The target is a nuclear transport factor 2 family protein from Oxalobacteraceae, and the sequence used may be one domain of it. The binding site spans helices, strands and neighbouring loops, mixing aromatic and aliphatic side chains with charged ones. All structures and binding outcomes described here come from computation, and none is measured.

Target sequence: MKRSLLLLLFAASPLLARATEATDNQLIEQAVRDYIESQHKPDAERMARSLDPKLAKRTYWQAADGTQFIMNTDRDTMIRVAQTYNKDGARFPAQPRVDIKILDVDQRVATVKLTADDWIDYMHLYKNQGSEWKIINVLWQYHDTSRQVSKK

Starting design, a 68-residue minibinder: DDDDEEEEEELEELVVEIFEELLSELDDDGDSSMDEIFAKFLPKIAEKLLGNPKKEDKAQQIFFSMVR

Computed backbone of the complex, before any changes:
Amino acid sequence: MKRSLLLLLFAASPLLARATEATDNQLIEQAVRDYIESQHKPDAERMARSLDPKLAKRTYWQAADGTQFIMNTDRDTMIRVAQTYNKDGARFPAQPRVDIKILDVDQRVATVKLTADDWIDYMHLYKNQGSEWKIINVLWQYHDTSRQVSKK
Amino acid sequence: DDDDEEEEEELEELVVEIFEELLSELDDDGDSSMDEIFAKFLPKIAEKLLGNPKKEDKAQQIFFSMVR
């Protein structure tokens, strides 16, 4: 008869268990890095896994006649952004800026400020049923707000 | 060269013009997504560029840089 079954349970190393655990902060940061770094080095799948299917990414645009619009960029469009924005390799410096500030985390929701080379992104993330953190809202603008305005 | 820069500025102006036209046409409830706007953008830009594939590709890059 086996007397070593208890040893199998005890042989689950603390190091192995620690290697499978990631904090919410680490998972939130990874989601934000997948979002921004997939634009630096084009990667549609990396962008896609960072985003909830119901992503609402919004900013303002001021047309030449002074009319203001709210632009809403959906997940599929952001995946296309990841494939296209830097496909020629000239849209970012050699070491792109990624400044991730987790402003608050409360159980299954979080607020993050991402500062990149050209943009400030305020983000909402949530933790889904699979314990994955996904970006679901973004409110953003250029650092140079004259780029939010039609030139004529 | 300098001609390429002027051509790109003219293309950007065209992209912005079409983009603002589409925004004004689709803002009845202010909720149109860029996926819907892009689908309408493609035939309009193709008509203006007479089907030139290099210009159309660059116009799409400009569109996606605007909505990033």
């Amino acid at each position: 008869m086996k007397r070593s079954l208890l040893l199998l349970l005890f042989a689950a190393s603390p190091l192995l268990a620690r290697a499978t655990e990631a904090t919410d902060n680490q998972l939130i940061e990874q989601a934000v890095r997948d979002y921004i770094e997939s634009q630096h080095k084009p990667d549609a799948e990396r962008m896609a896994r960072s985003l909830d299917p119901k992503l609402a990414k919004r900013t303002y645009w001021q047309a030449a006649d002074g009319t203001q619009f709210i632009m809403n960029t959906d997940r599929d469009t952001m995946i296309r952004v990841a494939q296209t924005y830097n496909k020629d390799g000239a849209r970012f410096p050699a070491q792109p800026r990624v400044d991730i500030k987790i402003l608050d985390v409360d159980q299954r929701v979080a607020t993050v400020k991402l500062t990149a080379d050209d943009w400030i992104d305020y983000m909402h993330l949530y933790k889904n049923q699979g314990s994955e953190w996904k970006i679901i809202n973004v409110l953003w603008q250029y650092h140079d707000t004259s780029r939010q305005v039609s030139k004529k | 060269d300098d001609d390429d820069e002027e051509e790109e500025e003219e293309l950007e102006e065209l992209v912005v013009e079409i983009f603002e036209e589409l925004l004004s046409e689709l803002d009845d409830d202010g909720d149109s997504s860029m996926d819907e706007i892009f689908a309408k953008f493609l035939p309009k830009i193709a008509e203006k560029l007479l089907g030139n594939p290099k210009k159309e590709d660059k116009a799409q890059q400009i569109f996606f840089s605007m909505v990033r």

In the starting model, binder Phe19, Glu20 and Leu23 in the first helix face the target's Trp61, Ala63, Phe69 and Met71. Binder Met34 and Phe38 in the second helix, and Phe64 in the third, meet the target surface running from Met71 to Thr84. The binder ends at Arg68, near target Gln39 and Trp119. This design is the current lead at the outset, and all mutations are in the binder.

The first variant has lysine in place of Glu20 and phenylalanine in place of Arg68, and it underperforms in silico by a wide margin. Glu20 hydrogen-bonds to target Trp61 and Ser150, while Arg68 hydrogen-bonds to target Gln39 and forms a salt bridge with Asp121. Neither replacement has the same polar chemistry, but the variant cannot be placed reliably, so its own contacts are unknown.

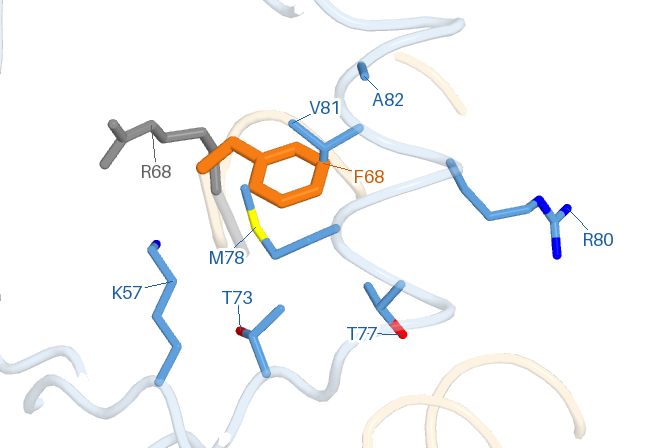
Phenylalanine in place of Arg68, laid onto the earlier design's pose near target Lys57, Thr77 and Val81, with the old side chain gray, the new one orange and target residues blue. The close-ups each come from a single predicted structure, whose polar contacts are dashed; a bond that most other predictions lack is treated as absent in the text.

With alanine in place of Ser33, arginine in place of Met34 and alanine in place of Val67, the design underperforms heavily in silico. No dependable complex emerges. Ser33 only grazes the target and Val67 bonds through its backbone, whereas Met34 packs against target Met71, Thr73 and Thr77. A charge in that snug position is a plausible, untested cause.

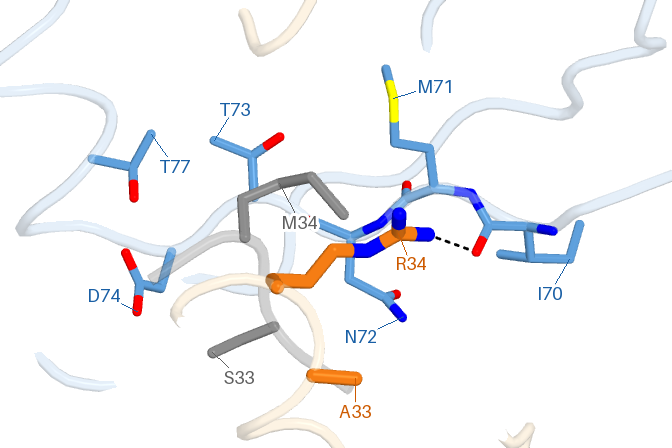
Arginine in place of Met34 and alanine in place of Ser33, near target Met71, Asn72 and Thr73.

Aspartate in place of Gln61, valine in place of Ser65 and tyrosine in place of Arg68 together underperform markedly in silico. The binding mode becomes uncertain. The original residues rest on target Lys87, Tyr85 and Trp119, respectively, so several neighbouring contacts are disturbed at once, along with the salt bridge made by Arg68.

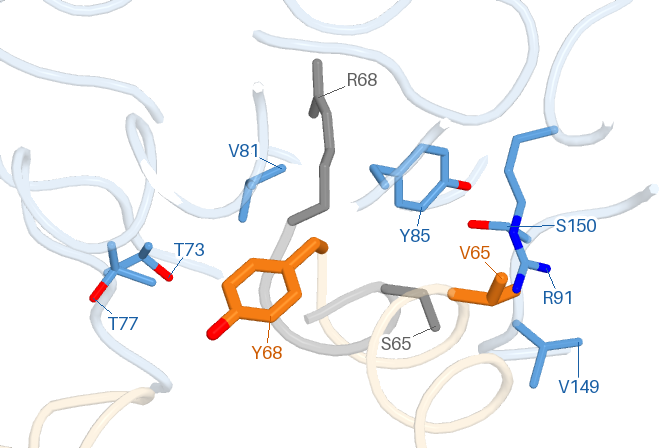
Tyrosine in place of Arg68 and valine in place of Ser65, near target Val81, Tyr85 and Val149.

Glutamine in place of Phe64, on its own, underperforms the current lead severely in silico. The phenyl ring lies across target Thr77, Arg80, Val81 and Thr84, and without it the model finds no convincing arrangement. This helical face probably needs a broad nonpolar partner, which a flexible amide cannot supply.

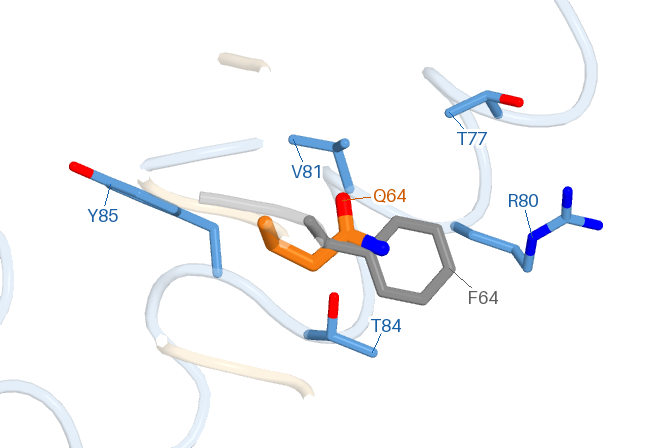
Glutamine in place of Phe64, with target Thr77, Arg80, Val81 and Thr84.

A variant with arginine in place of Glu20 and methionine in place of Gln61 underperforms sharply in silico. Its position on the target is unresolved. Arginine reverses the charge beside target Trp61 and Ser150, and methionine removes a polar group beside target Lys87; either could be responsible.

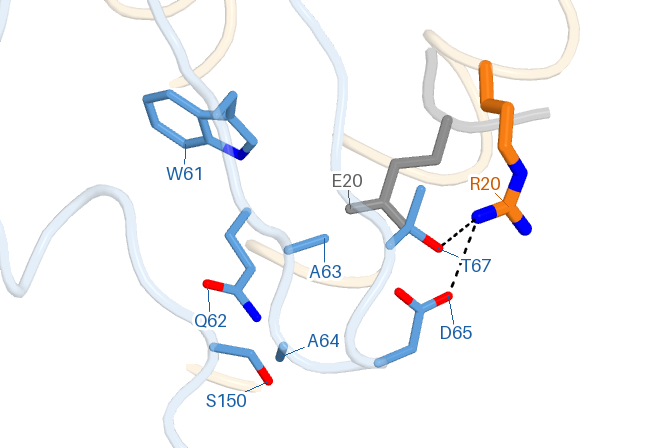
Arginine in place of Glu20, near target Trp61, Ala63 and Ser150.

Valine in place of Ser32, combined with phenylalanine in place of Met66, outperforms in silico and becomes the current lead. Ser32 only brushes target Asn72, but Val32 packs on target Phe69 and forms backbone hydrogen bonds with Ile70 and Asn72. Valine favors extended conformations, which may help the binder's short strand pair with the target's. Phe66 keeps the methionine's contact with target Trp61, now ring against ring. Their separate contributions are unknown.

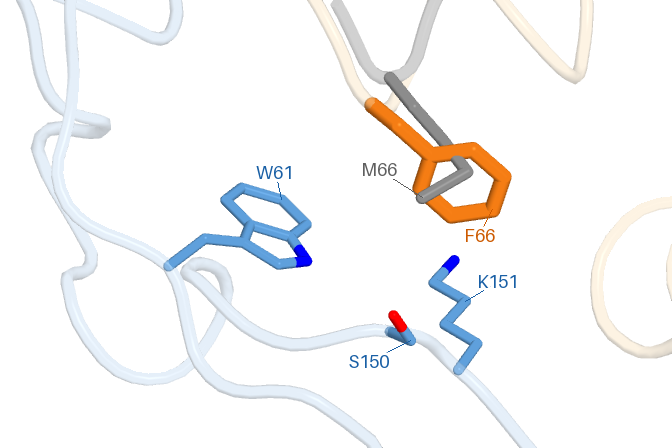
Phenylalanine in place of Met66, with target Trp61, Ser150 and Lys151.

The next variant carries isoleucine in place of Leu23, histidine in place of Val32 and histidine in place of Arg68; it underperforms in silico. Ile23 still meets target Phe69 and adds Ala63, and His32 preserves the strand pairing. His68 stays among the target's aromatic residues but loses Tyr142 and the backbone bond to Lys57. Binder Glu20 also leaves target Ala64. With gains offsetting losses, the contacts give no clear explanation.

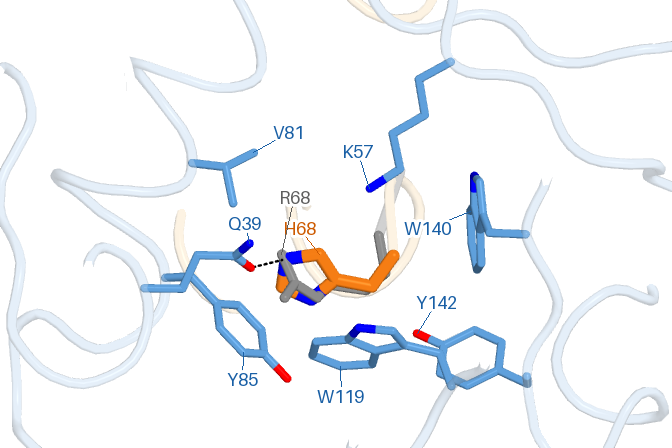
Histidine in place of Arg68, among target Gln39, Tyr85, Trp119 and Trp140.

Isoleucine in place of Met34 with tyrosine in place of Phe64 underperforms the current lead in silico. Ile34 retains target Met71 and the backbone bond to Asn72, but no longer packs on the latter. Tyr64 keeps target Val81 and Thr84 while losing Arg80 and Tyr85, and binder Phe66 slips off target Trp61. The branching or the added hydroxyl may spoil a close fit.

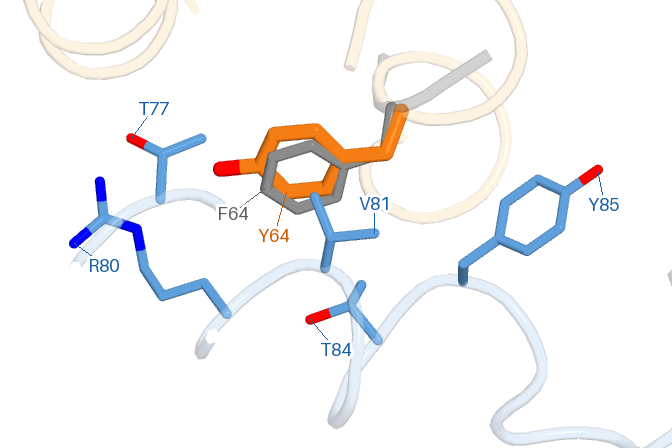
Tyrosine in place of Phe64, beside target Arg80, Val81, Thr84 and Tyr85.

As a single mutation, valine in place of Asp31 outperforms in silico and is carried into the current lead. Both residues make only glancing contact with target Ile70 and Asn72. Binder Val67 gains a backbone bond to target Lys57, while small contacts are lost elsewhere. Direct contacts hardly account for the gain; valine may instead stabilize the binder's strand, a conformation that suits aspartate poorly.

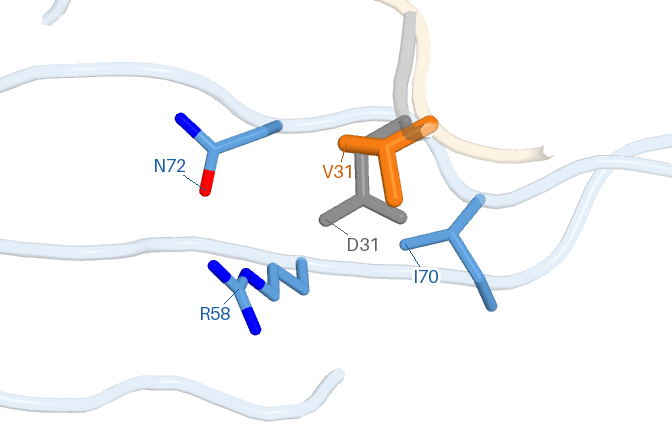
Valine in place of Asp31, near target Arg58, Ile70 and Asn72.

Introducing aspartate in place of Glu20 and glutamate in place of Lys58 gives a variant that underperforms in silico. The shorter Asp20 keeps a hydrogen bond to target Ser150 but loses Ala63 and Ala64. Glu58 gives up the lysine's salt bridge with target Asp88, as well as its unfavorable proximity to Arg91, and finds no stable partner.

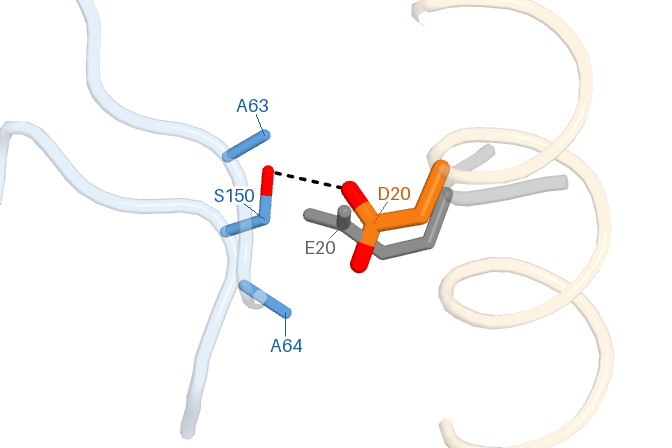
Aspartate in place of Glu20, with target Ala63, Ala64 and Ser150.

Tryptophan in place of Met34, tyrosine in place of Lys58 and glutamate in place of Arg68 underperform by a large margin in silico. The complex cannot be modelled with confidence. Tryptophan may crowd target Met71 and Asn72, tyrosine cannot form a salt bridge with Asp88, and glutamate brings negative charge toward Asp121.

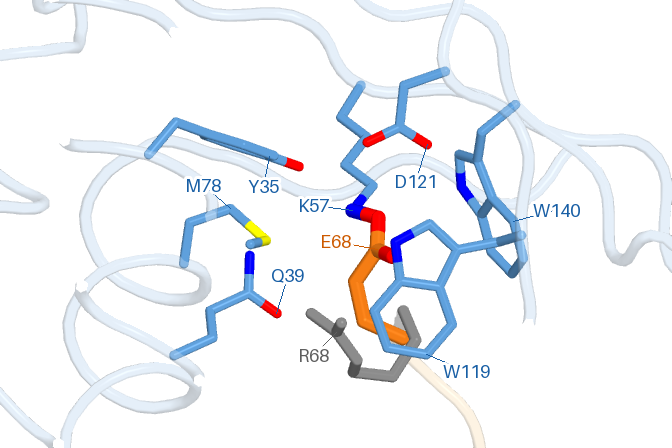
Glutamate in place of Arg68, near target Lys57, Trp119 and Asp121.

Pairing tyrosine in place of Lys58 with asparagine in place of Val67 underperforms in silico. Tyr58 trades the salt bridge with target Asp88 for a faint touch on Arg91. Asn67 adds packing on target Met71 and a hydrogen bond to Thr73, but loses the backbone bond to Lys57. Binder Phe64 also parts from target Tyr85, so the new polar contact may come at the expense of nearby packing.

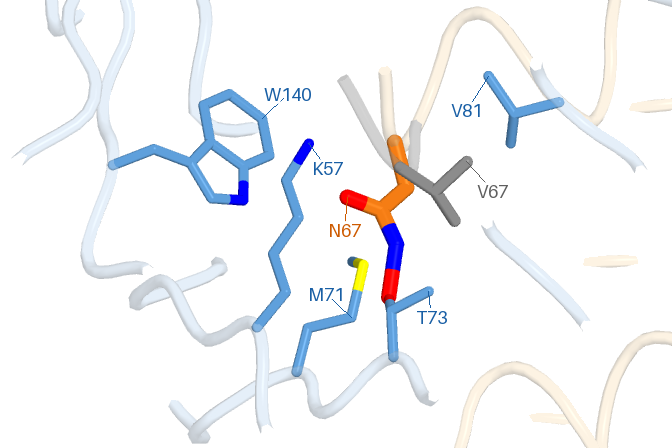
Asparagine in place of Val67, with target Lys57, Met71 and Thr73.

A variant with aspartate in place of Ser33, serine in place of Asp35 and glutamate in place of Lys58 outperforms in silico, and all three mutations enter the current lead. Asp33 turns a marginal contact with target Asn72 into a hydrogen bond. Ser35 sacrifices hydrogen bonds to target Asp74 and Thr77 but removes a negative charge beside Asp74. Glu58 loses the salt bridge to target Asp88 but no longer puts a positive charge near Arg91, which binder Gln61 now packs against and hydrogen-bonds to. Relief of repulsion may explain the gain, although glutamate at 58 also appears in an earlier variant that underperforms.

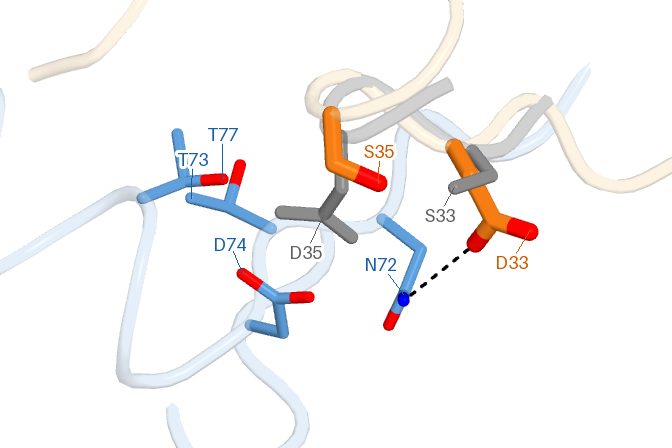
Serine in place of Asp35 and aspartate in place of Ser33, with target Asn72, Asp74 and Thr77.

With aspartate in place of Glu20, serine in place of Ala46 and arginine in place of Phe66, the design underperforms strongly in silico. Asp20 exchanges target Ala64 for Ser150, and position 46 stays clear of the interface. Phe66 packs on target Trp61 and Val149 and bonds through its backbone to Tyr142, whereas Arg66 holds no lasting contact, making it the likeliest cause.

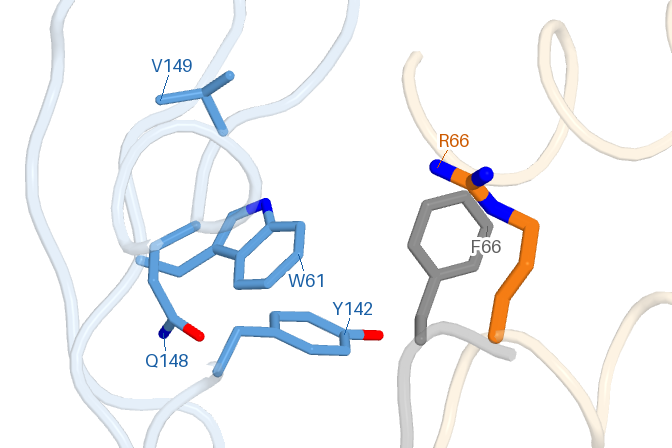
Arginine in place of Phe66, near target Trp61, Tyr142 and Val149.

Tyrosine in place of Leu23, tryptophan in place of Phe38 and glutamate in place of Arg68 jointly underperform in silico, far behind the current lead. Tyr23 and Trp38 keep their predecessors' partners, so the added bulk reaches nothing new. Glu68 forms a salt bridge with target Lys57, but sits near Asp121 and loses Gln39, Tyr85, Trp140 and Tyr142. The salt bridge probably cannot replace arginine's reach through this aromatic pocket.

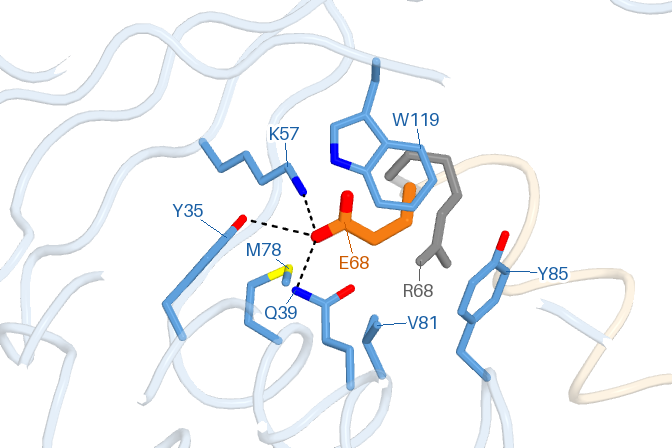
Glutamate in place of Arg68, with target Gln39, Lys57, Tyr85 and Trp119.

Lysine in place of Phe66, with no other mutation, underperforms greatly in silico. Lys66 merely skims target Trp61, and the packing on Val149 and backbone bond to Tyr142 disappear. Together with the arginine variant, this suggests that the patch needs a hydrophobic side chain and accommodates positive charge poorly.

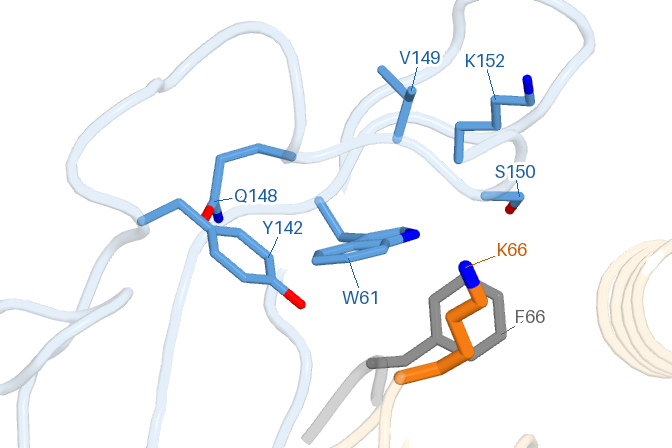
Lysine in place of Phe66, near target Trp61, Tyr142 and Val149.

Leucine in place of Ser35 and valine in place of Ile62 together underperform steeply in silico. Before and after, these positions lie at the fringe, near target Asp74 and Thr77 and near Arg91, respectively, so their own contacts do not explain the drop. An indirect shift is possible, since binder Gln61 loses target Arg91 and binder Phe64 loses target Tyr85.

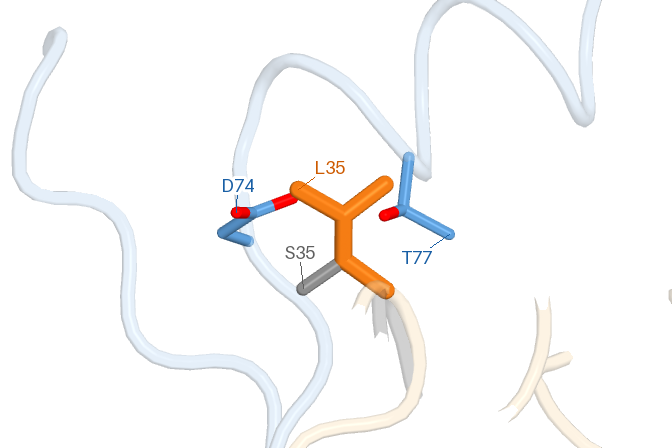
Leucine in place of Ser35, with target Asp74 and Thr77.

Tested alone, aspartate in place of Glu20 underperforms in silico. Asp20 preserves the glutamate's contacts with target Ala64 and even adds a hydrogen bond to Ser150. However, binder Phe19 leaves target Trp61 and binder Gln61 leaves target Arg91. The shorter side chain may alter how the binder sits, or be less favorable within its helix.

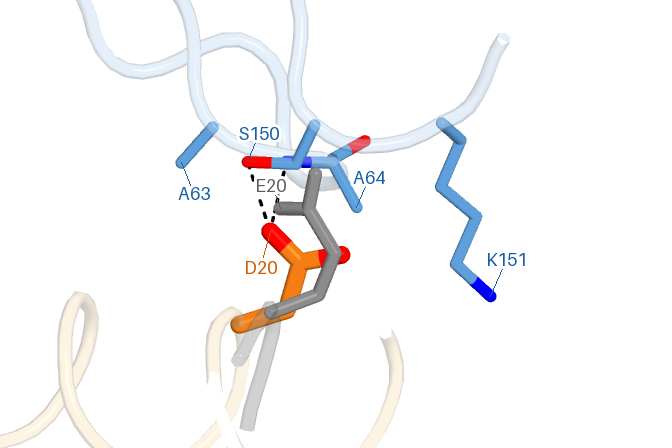
Aspartate in place of Glu20, beside target Ala63, Ala64 and Ser150.

Leucine in place of Phe64 combined with valine in place of Arg68 underperforms the current lead in silico. Leu64 covers target Arg80, Val81 and Thr84 but misses Tyr85. Val68 retains target Tyr85, Trp119 and the backbone bond to Lys57, while losing Gln39, Trp140 and Tyr142. These smaller hydrophobic residues appear to fill their sites only partly.

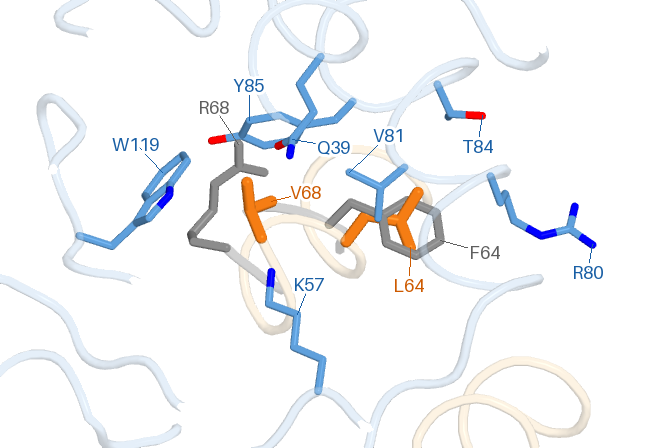
Valine in place of Arg68 and leucine in place of Phe64, with target Gln39, Val81, Tyr85 and Trp119.

The best design overall carries Val31, Val32, Asp33, Ser35, Glu58 and Phe66. It far outperforms the starting design in silico, and its interface is predicted with confidence.

Final sequence: DDDDEEEEEELEELVVEIFEELLSELDDDGVVDMSEIFAKFLPKIAEKLLGNPKKEDEAQQIFFSFVR

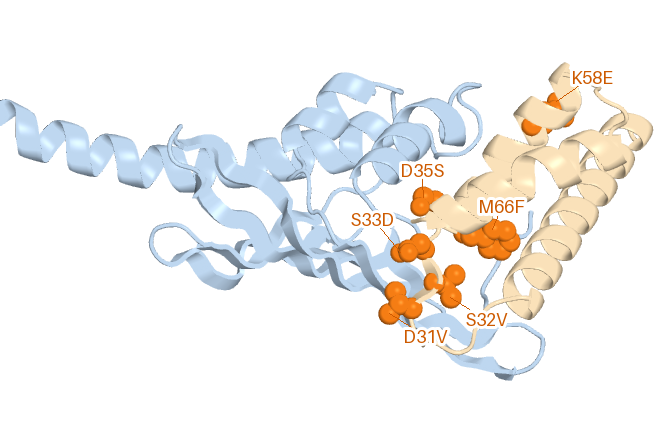
The whole final complex, with the target pale blue, the binder pale orange and side chains that differ from the start as orange spheres.

The predictions favor a binder that presents phenylalanine at 64 to the target's Arg80, Val81, Thr84 and Tyr85, and a hydrophobic residue at 66, phenylalanine in the best design, to target Trp61 and Val149. Single mutations to glutamine at 64 or lysine at 66 carry large predicted costs. Arginine at 68 suits the pocket formed by target Gln39, Tyr85, Trp119, Trp140 and Tyr142; every variant replacing it underperforms, though always alongside other mutations.

They also favor a short strand paired with target Ile70 and Asn72, with valines at binder positions 31 and 32, a hydrogen-bond acceptor at 33 and methionine at 34 against target Met71. Glutamate is preferred to aspartate at binder position 20, beside target Ala64. Evidence from combined mutations further argues against positive charge at 20, negative charge at 68 and like charges facing target Asp74 or Arg91, and shows no predicted benefit from extra bulk at binder positions 23, 34 or 38.